Side-chain changes in a nanobody modelled against a bacterial TRCF domain-containing protein

The target was a bacterial TRCF domain-containing protein, possibly represented here by a single domain. The site lay mainly on two helical stretches and their adjoining loops. All structures and all effects on binding described here came from computation, and none from experiment.

Target sequence: VQRDKSECLINLRVDAYIPETYIADGPGRIEAYKRIAAIQTPEDAADVLDELIDRYGDPPPSVSDLVNVSLARVQA

Starting nanobody (VHH) sequence: QVQLQESGGGLVQPGGSLRLSCAASGSSFSTLFSGWYRQVPGKERELVATIFSSGNTIFADSARGRFTISRGNAKNTVYLQMNNLKPEDTAVYYCWSIIRRRRTEVTWGQGTQVTVSS

Structure prediction before any mutation:
């Protein structure tokens, strides 16, 4: 039974988002999504994370997962 | 300054296993992402696996099902367990990490040779 793998993929997609508790400003969240989607290299990921931490503090797991997924899509 | 030191590489027969270690040392840092790339001479580096601070992992298709990536209890050491090794796995394996000190930076290790003899 492969139920856990399917749930894991669905949960990863659902859990990878920027919550309003992290970035309350709608336009700010949209800009952050765009920056994350544009990640091409580990160095890009580091730059994006650096700015987010400086502006909003330590990111929650859902934001960290967004960065990880974006980096992995380019590298795969 | 944070430094990464790889270990565990070497010569192994096809079908064998190796466990690579990547130890981070330095002061006043935290690790956000860690992972492994590999490079065959004359070719581009290729992603093998990543592990995030939350424990989530991603693998390249070539590694999925055969390799696992994990983090030590202190989170300063990352392991790559490589099982069922094949000659095409022969490469220099590089550890990398995204770390936080004053800024968020990428740090690379020096590489460790893995050779799978046919």
């Amino acid at each position: 039974v492969q139920r856990d793998k399917s749930e894991c993929l669905i949960n990863l997609r659902v859990d990878a988002y920027i919550p309003e508790t992290y970035i309350a400003d709608g336009p700010g969240r949209i800009e952050a999504y765009k920056r994350i989607a544009a990640i091409q290299t580990p160095e890009d990921a580091a730059d994006v994370l650096d700015e987010l931490i400086d502006r909003y503090g330590d990111p929650p797991p859902s934001v960290s997962d967004l960065v990880n997924v974006s980096l992995a899509r380019v590298q795969a | 300054q944070v430094q990464l030191q790889e270990s565990g590489g070497g010569l192994v027969q096809p079908g064998g296993s190796l466990r690579l270690s990547c130890a981070a040392s330095g002061s006043s840092f935290s690790t956000l992402f860690s992972g492994w790339y590999r490079q065959v001479p004359g070719k581009e580096r290729e992603l093998v696996a990543t592990i995030f601070s939350s424990g989530n992992t991603i693998f390249a298709d070539s590694a999925r099902g055969r390799f696992t990536i994990s983090r030590g209890n202190a989170k300063n050491t990352v392991y790559l367990q490589m099982n069922n090794l094949k000659p095409e796995d022969t490469a220099v394996y590089y550890c990398w990490s995204i770390i936080r000190r004053r800024r968020t930076e990428v740090t690379w290790g020096q590489g460790t040779q893995v050779t799978v003899s046919s």

In the starting model, the binder's CDR3 loop lay along target residues P42 to D54, while CDR1 and CDR2 faced target S64 to A72. Each candidate was made from, and compared with, the best design so far, called the incumbent.

The first candidate combined L32I in CDR1 with R100T in CDR3, and the predicted effect was neutral. Binder I32 rested against target L49, which leucine had only grazed. Threonine gave up the arginine's salt bridges to target D50 and D54 and most of its contact with I53. A gain may have offset a loss, but neither change was kept.

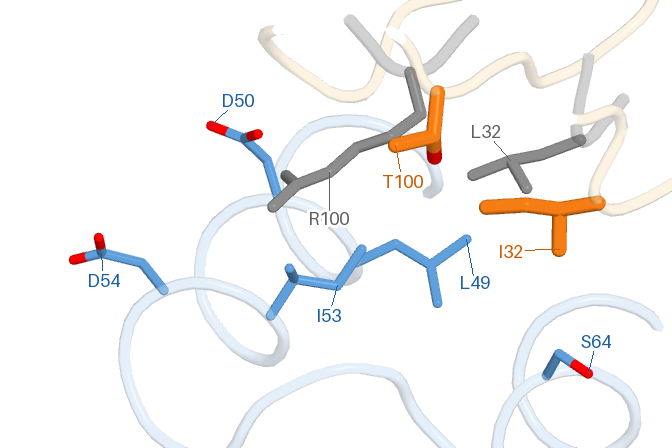
R100T and L32I near target L49, D50, I53 and D54, with old side chains in gray, new ones in orange and target residues in blue. In every panel, a dashed line is a polar contact in that particular model; a bond that most other predictions lack is treated as absent in the text.

For I58Y in CDR2, the predicted effect was strongly positive. Tyrosine met the same target residues as isoleucine, N68 and A72, while binder L47 gained contact with target L71 and binder N56 formed a hydrogen bond to target S64. The broad ring may have covered the helix better and helped its neighbours settle. This candidate became the incumbent.

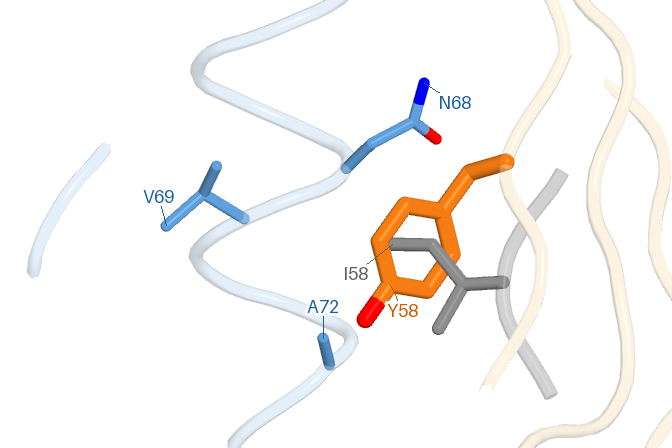
I58Y beside target N68, V69 and A72.

T50H, also in CDR2, had a negative predicted effect. Histidine preserved the hydrogen bond to target N68 and reached L71, but binder Y37, L47 and Y58 lost contact with target P42, L71 and N68, respectively. The larger side chain perhaps held the surrounding surfaces apart.

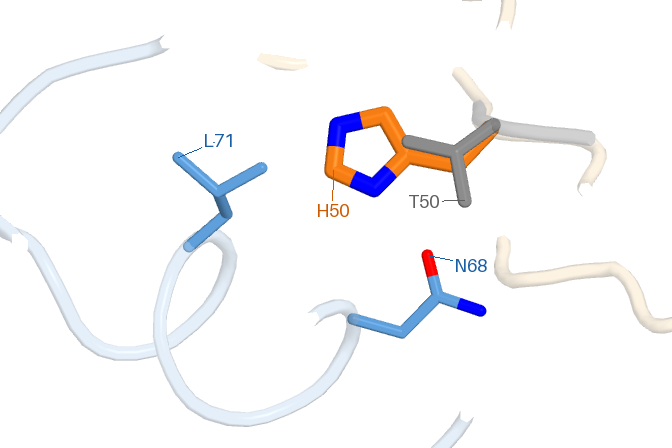
T50H beside target N68 and L71.

Pairing F33T in CDR1 with N56F in CDR2 gave a strongly negative predicted effect. Binder F33 had lain against target V67, N68 and L71, whereas threonine offered only a hydrogen bond to N68. Binder position 56 exchanged hydrogen bonds to target S64 and D65 for contact with L12, and the pose shifted. Either the lost ring or the lost polar contacts could have been responsible.

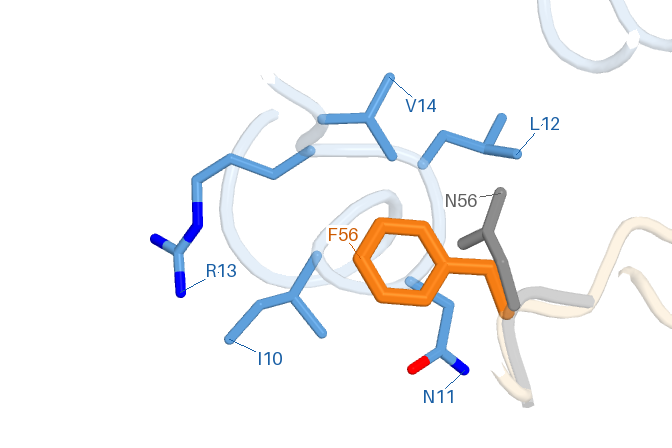
N56F near target residues I10 to V14, with the old binder laid onto the new pose.

When Y58S accompanied T104V in CDR3, the predicted effect was negative. Serine replaced the ring's packing against target N68 and A72 with a hydrogen bond to N68. Valine added contact with target L49 but lacked threonine's side-chain hydrogen bond to D50. Binder R100 also switched its salt bridges from target D50 and D54 to target D58. Removing the tyrosine was a plausible, though unisolated, cause.

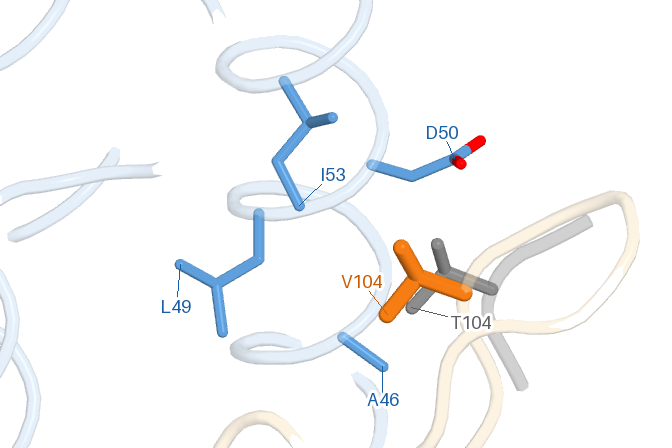
T104V among target A46, L49, D50 and I53.

The predicted effect of F33Y with the CDR3 change V106A was positive. Tyrosine retained the ring contacts with target V67, N68 and L71 and added a hydrogen bond to N68. Alanine still reached target P42 and E43, although binder N56 lost its bond to target S64. The added polar contact, the reduced bulk or both may have helped, and both changes entered the incumbent.

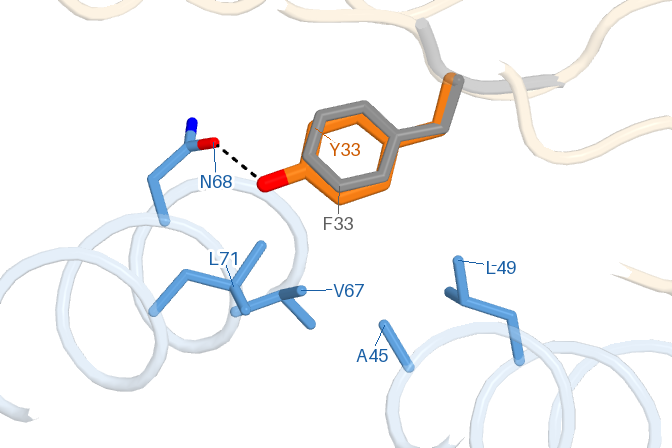
F33Y among target A45, L49, V67, N68 and L71.

A candidate carrying F52K in CDR2 and T104I showed a negative predicted effect. Lysine left target L49 and V67, forming hydrogen bonds to S64 and the P61 backbone and a salt bridge to D65. Isoleucine reached target L49 and I53. The binder shifted, and its R100 lost the salt bridge to target D50. The new contacts apparently did not repay the rearrangement.

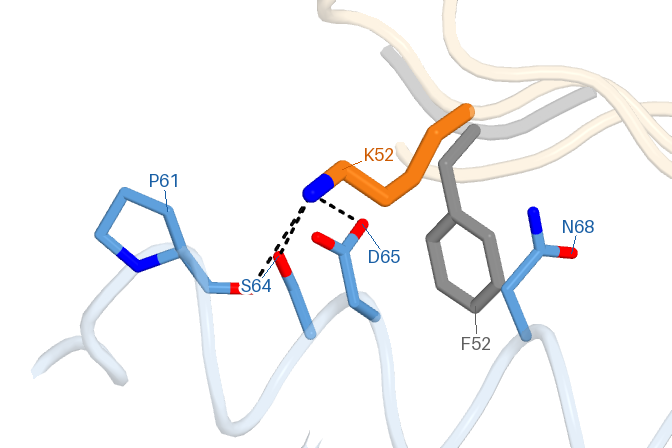
F52K near target P61, S64, D65 and N68, with the old binder laid onto the new pose.

With T50Y and F52L, the predicted effect was large and negative. Binder Y50 bonded to the backbone of target N68, and position 52 moved from target L49, S64 and V67 to D65 and N68. In the altered pose, binder Y33 no longer lay against target V67 and L71. As with histidine, bulk at binder position 50 may have disturbed nearby packing.

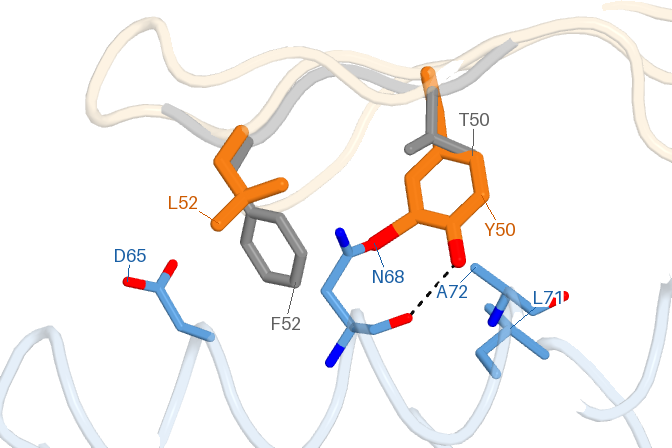
F52L and T50Y near target D65, N68, L71 and A72, with the old binder laid onto the new pose.

R100Y alone produced a negative predicted effect. Arginine had paired with target D50 and D54 and leaned on I53, while tyrosine found no stable partner. A long, positively charged side chain seemed better matched to this acidic patch.

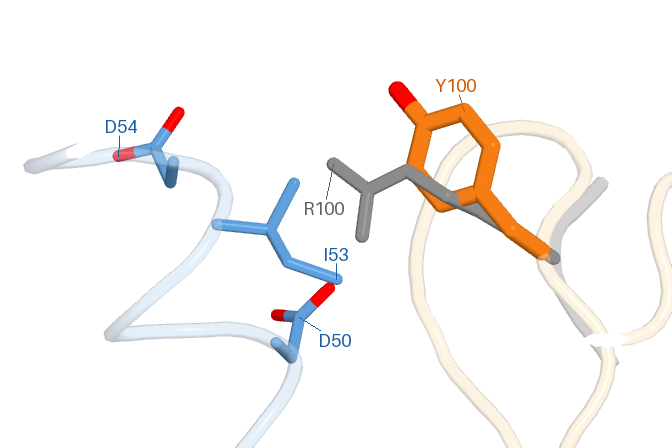
R100Y beside target D50, I53 and D54.

F52H together with T104V had a positive predicted effect. Histidine kept contact with target S64 but released L49 and V67, while valine picked up target L49 and made a backbone hydrogen bond to D50. The pose shifted: binder Y33 bonded to the backbone of target S64 instead of to N68, binder T50 reached target L71, and binder N56 gained a backbone bond to target N68. Both changes were carried forward. T104V had earlier been part of an unfavorable pair, so the accompanying changes evidently mattered.

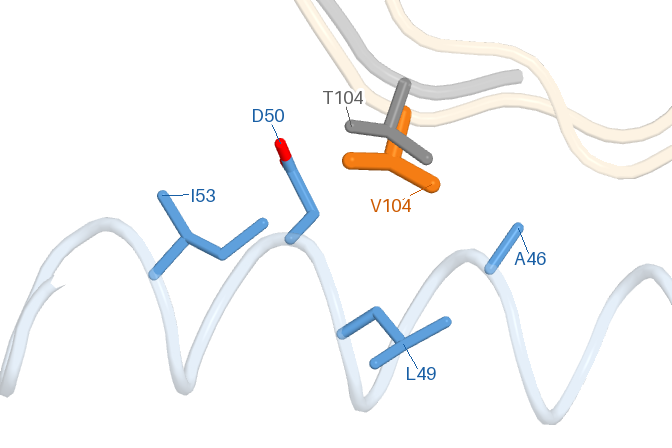
T104V among target A46, L49, D50 and I53, with the old binder laid onto the new pose.

For V104D, the predicted effect was negative. Aspartate hydrogen-bonded to the backbone of target D50, but lost the contact with L49 and brought its own negative charge close to that of D50. Repulsion and poorer nonpolar packing probably both contributed.

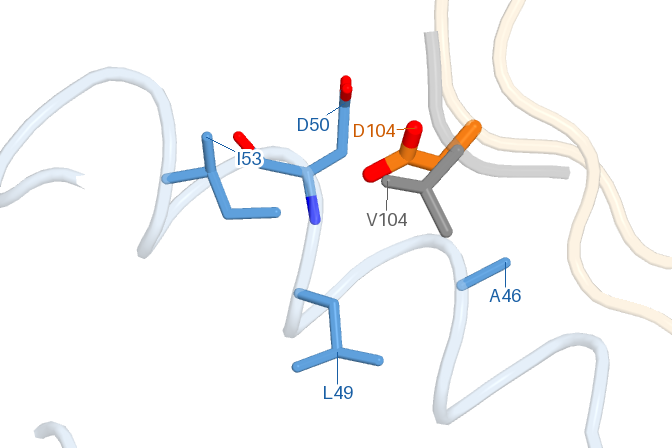
V104D among target A46, L49, D50 and I53.

The charge reversal R100D gave a negative predicted effect. In the incumbent, arginine touched target I53 and formed a salt bridge with target D58. Aspartate made no lasting contact, as might be expected of a short acidic group facing an acidic surface.

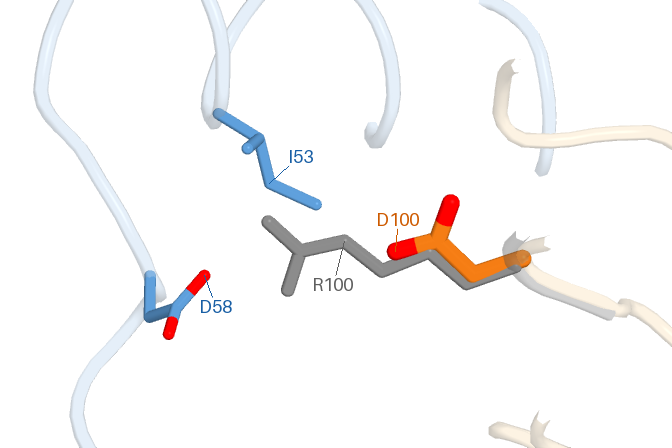
R100D beside target I53 and D58.

The predicted effect of V104F was strongly negative. Phenylalanine kept all of valine's partners and added target I53, but binder R100 lost I53 and binder Y37 lost target P42. Crowding was possible, although the contacts alone did not explain so large a penalty.

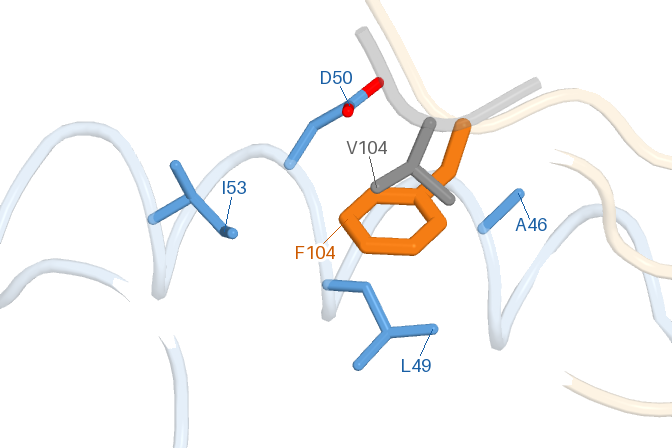
V104F among target A46, L49, D50 and I53.

Combining Y33E with Y58S led to a large negative predicted effect. Glutamate retained only target N68, losing L49, V67, L71 and the bond to the S64 backbone. Serine merely brushed target A72, where tyrosine had covered D65, N68, V69 and A72 and hydrogen-bonded to D65. Removing both rings probably stripped away much of the central packing.

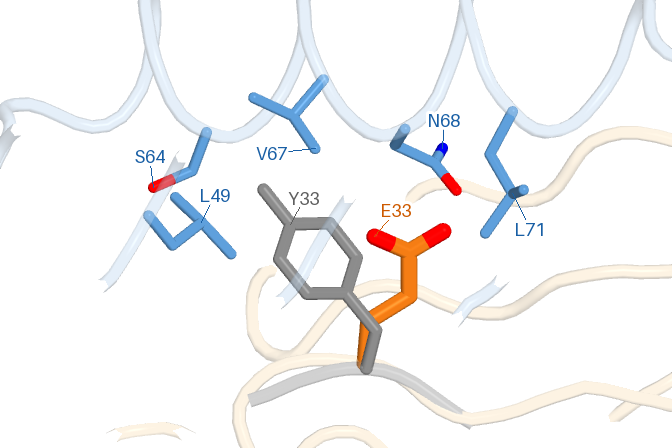
Y33E among target L49, S64, V67, N68 and L71.

Y33F with the CDR3 change I98V also had a strongly negative predicted effect. Without the hydroxyl, binder position 33 lost its bond to the backbone of target S64, and it contacted A45 in place of L71. Valine kept target P42 and A46 but no longer reached L71, and binder T50 lost that residue too. Two conservative changes thus appeared to uncover the same target leucine, though their shares could not be separated.

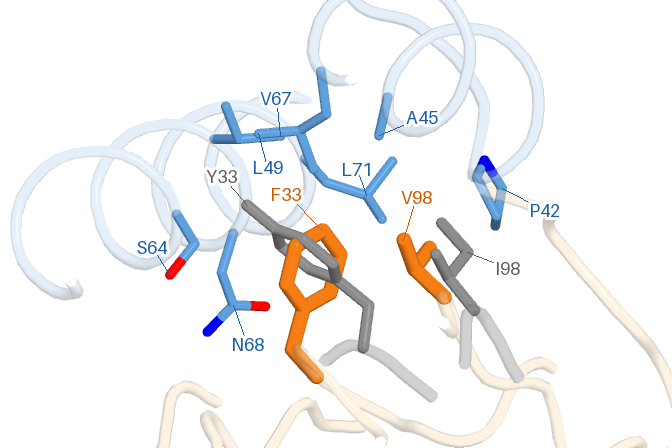
Y33F and I98V near target P42, A45, S64 and L71.

With R100P, the predicted effect was negative. Proline held neither target I53 nor target D58, and binder R103 lost its salt bridge to target D50. Besides removing a charge, proline may have constrained the loop unfavorably.

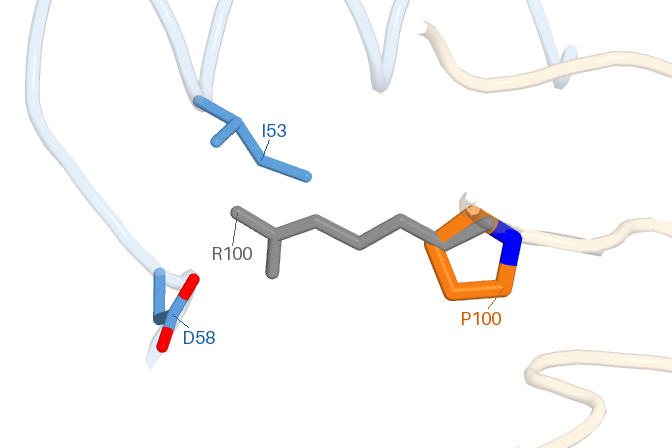
R100P beside target I53 and D58.

I51T in CDR2 was neutral in its predicted effect, and the incumbent stood. Both residues only skimmed target N68, which suggested that this side chain contributed little to the interface.

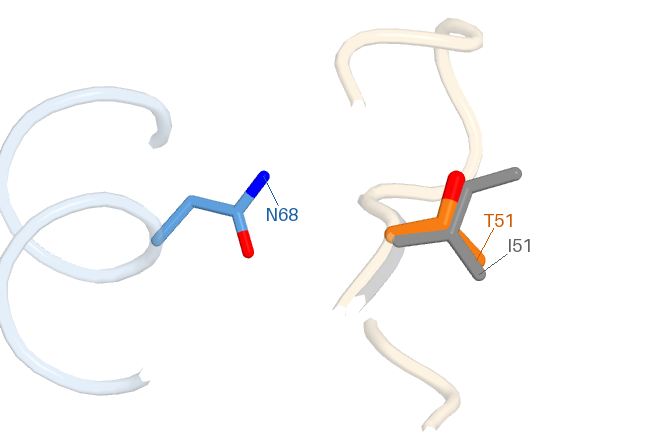
I51T near target N68.

The predicted effect of T57Q, in the same loop, was negligible. Glutamine, like threonine, made only marginal contact with target N68, and the change was not adopted.

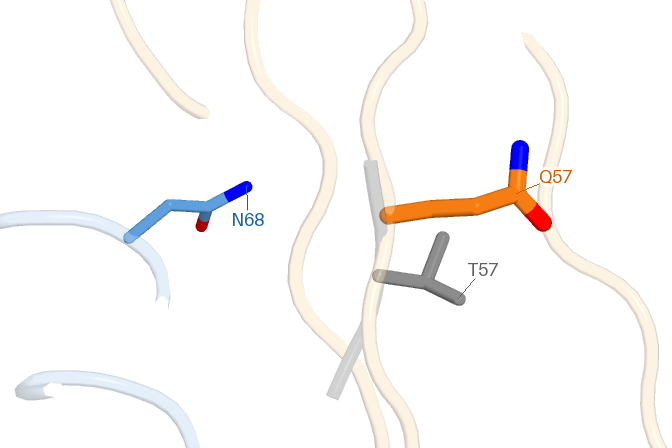
T57Q near target N68.

For Y33K with T57L, the predicted effect was strongly negative. The binder could not be placed reliably, so no new contacts could be assigned. Binder T57 had been peripheral, whereas Y33 had lain against target L49, V67, N68 and L71. Putting a charge on that largely nonpolar patch was the likelier cause, though it was not tested alone.

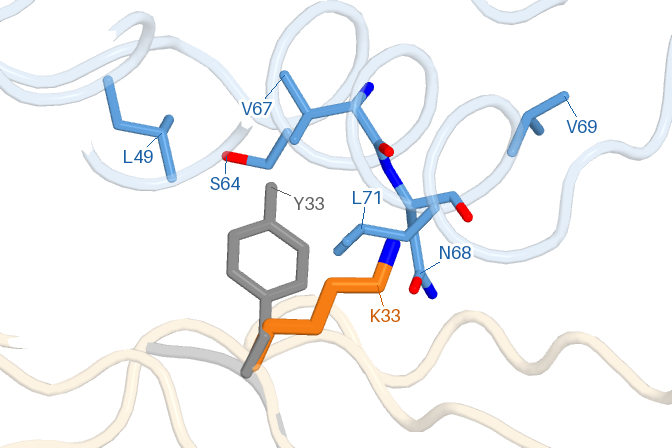
Y33K near target L49, S64, V67, N68 and L71, with the variant laid onto the earlier design's pose.

The best design overall carried F33Y, F52H, I58Y, T104V and V106A. Their combined predicted effect relative to the start was strongly positive, and the interface was modelled with confidence.

Final nanobody sequence: QVQLQESGGGLVQPGGSLRLSCAASGSSFSTLYSGWYRQVPGKERELVATIHSSGNTYFADSARGRFTISRGNAKNTVYLQMNNLKPEDTAVYYCWSIIRRRRVEATWGQGTQVTVSS

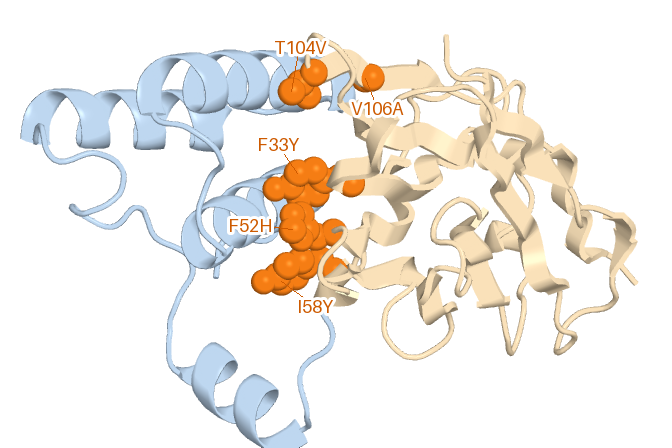
The final complex, with the target in pale blue, the binder in pale orange and side chains that differ from the start as orange spheres.

Taken together, the predictions favored tyrosines at binder positions 33 and 58, the first over the nonpolar patch of target L49, V67 and L71, and the second along target D65, N68, V69 and A72. Only the gain at position 58 was shown by a single change. Binder T50, W96 and I98 completed the packing around target L71, while binder Y37, A106 and W108 met target P42. The models preferred a small polar residue at binder position 50, a compact nonpolar one at 104, and arginine at 100 facing the target's acidic residues, alongside binder R103. Binder H52 and A106 were favored only as members of pairs, and positions 51 and 57 tolerated the polar changes tried.

The predictions disfavored small or charged replacements for the ring at binder position 33, serine at 58, rings at 50, and an acid or a large ring at 104. Removing binder R100 was unfavorable whenever it was the sole change. Extra contacts at one position often failed to help when packing elsewhere, particularly around target L71 and P42, was lost.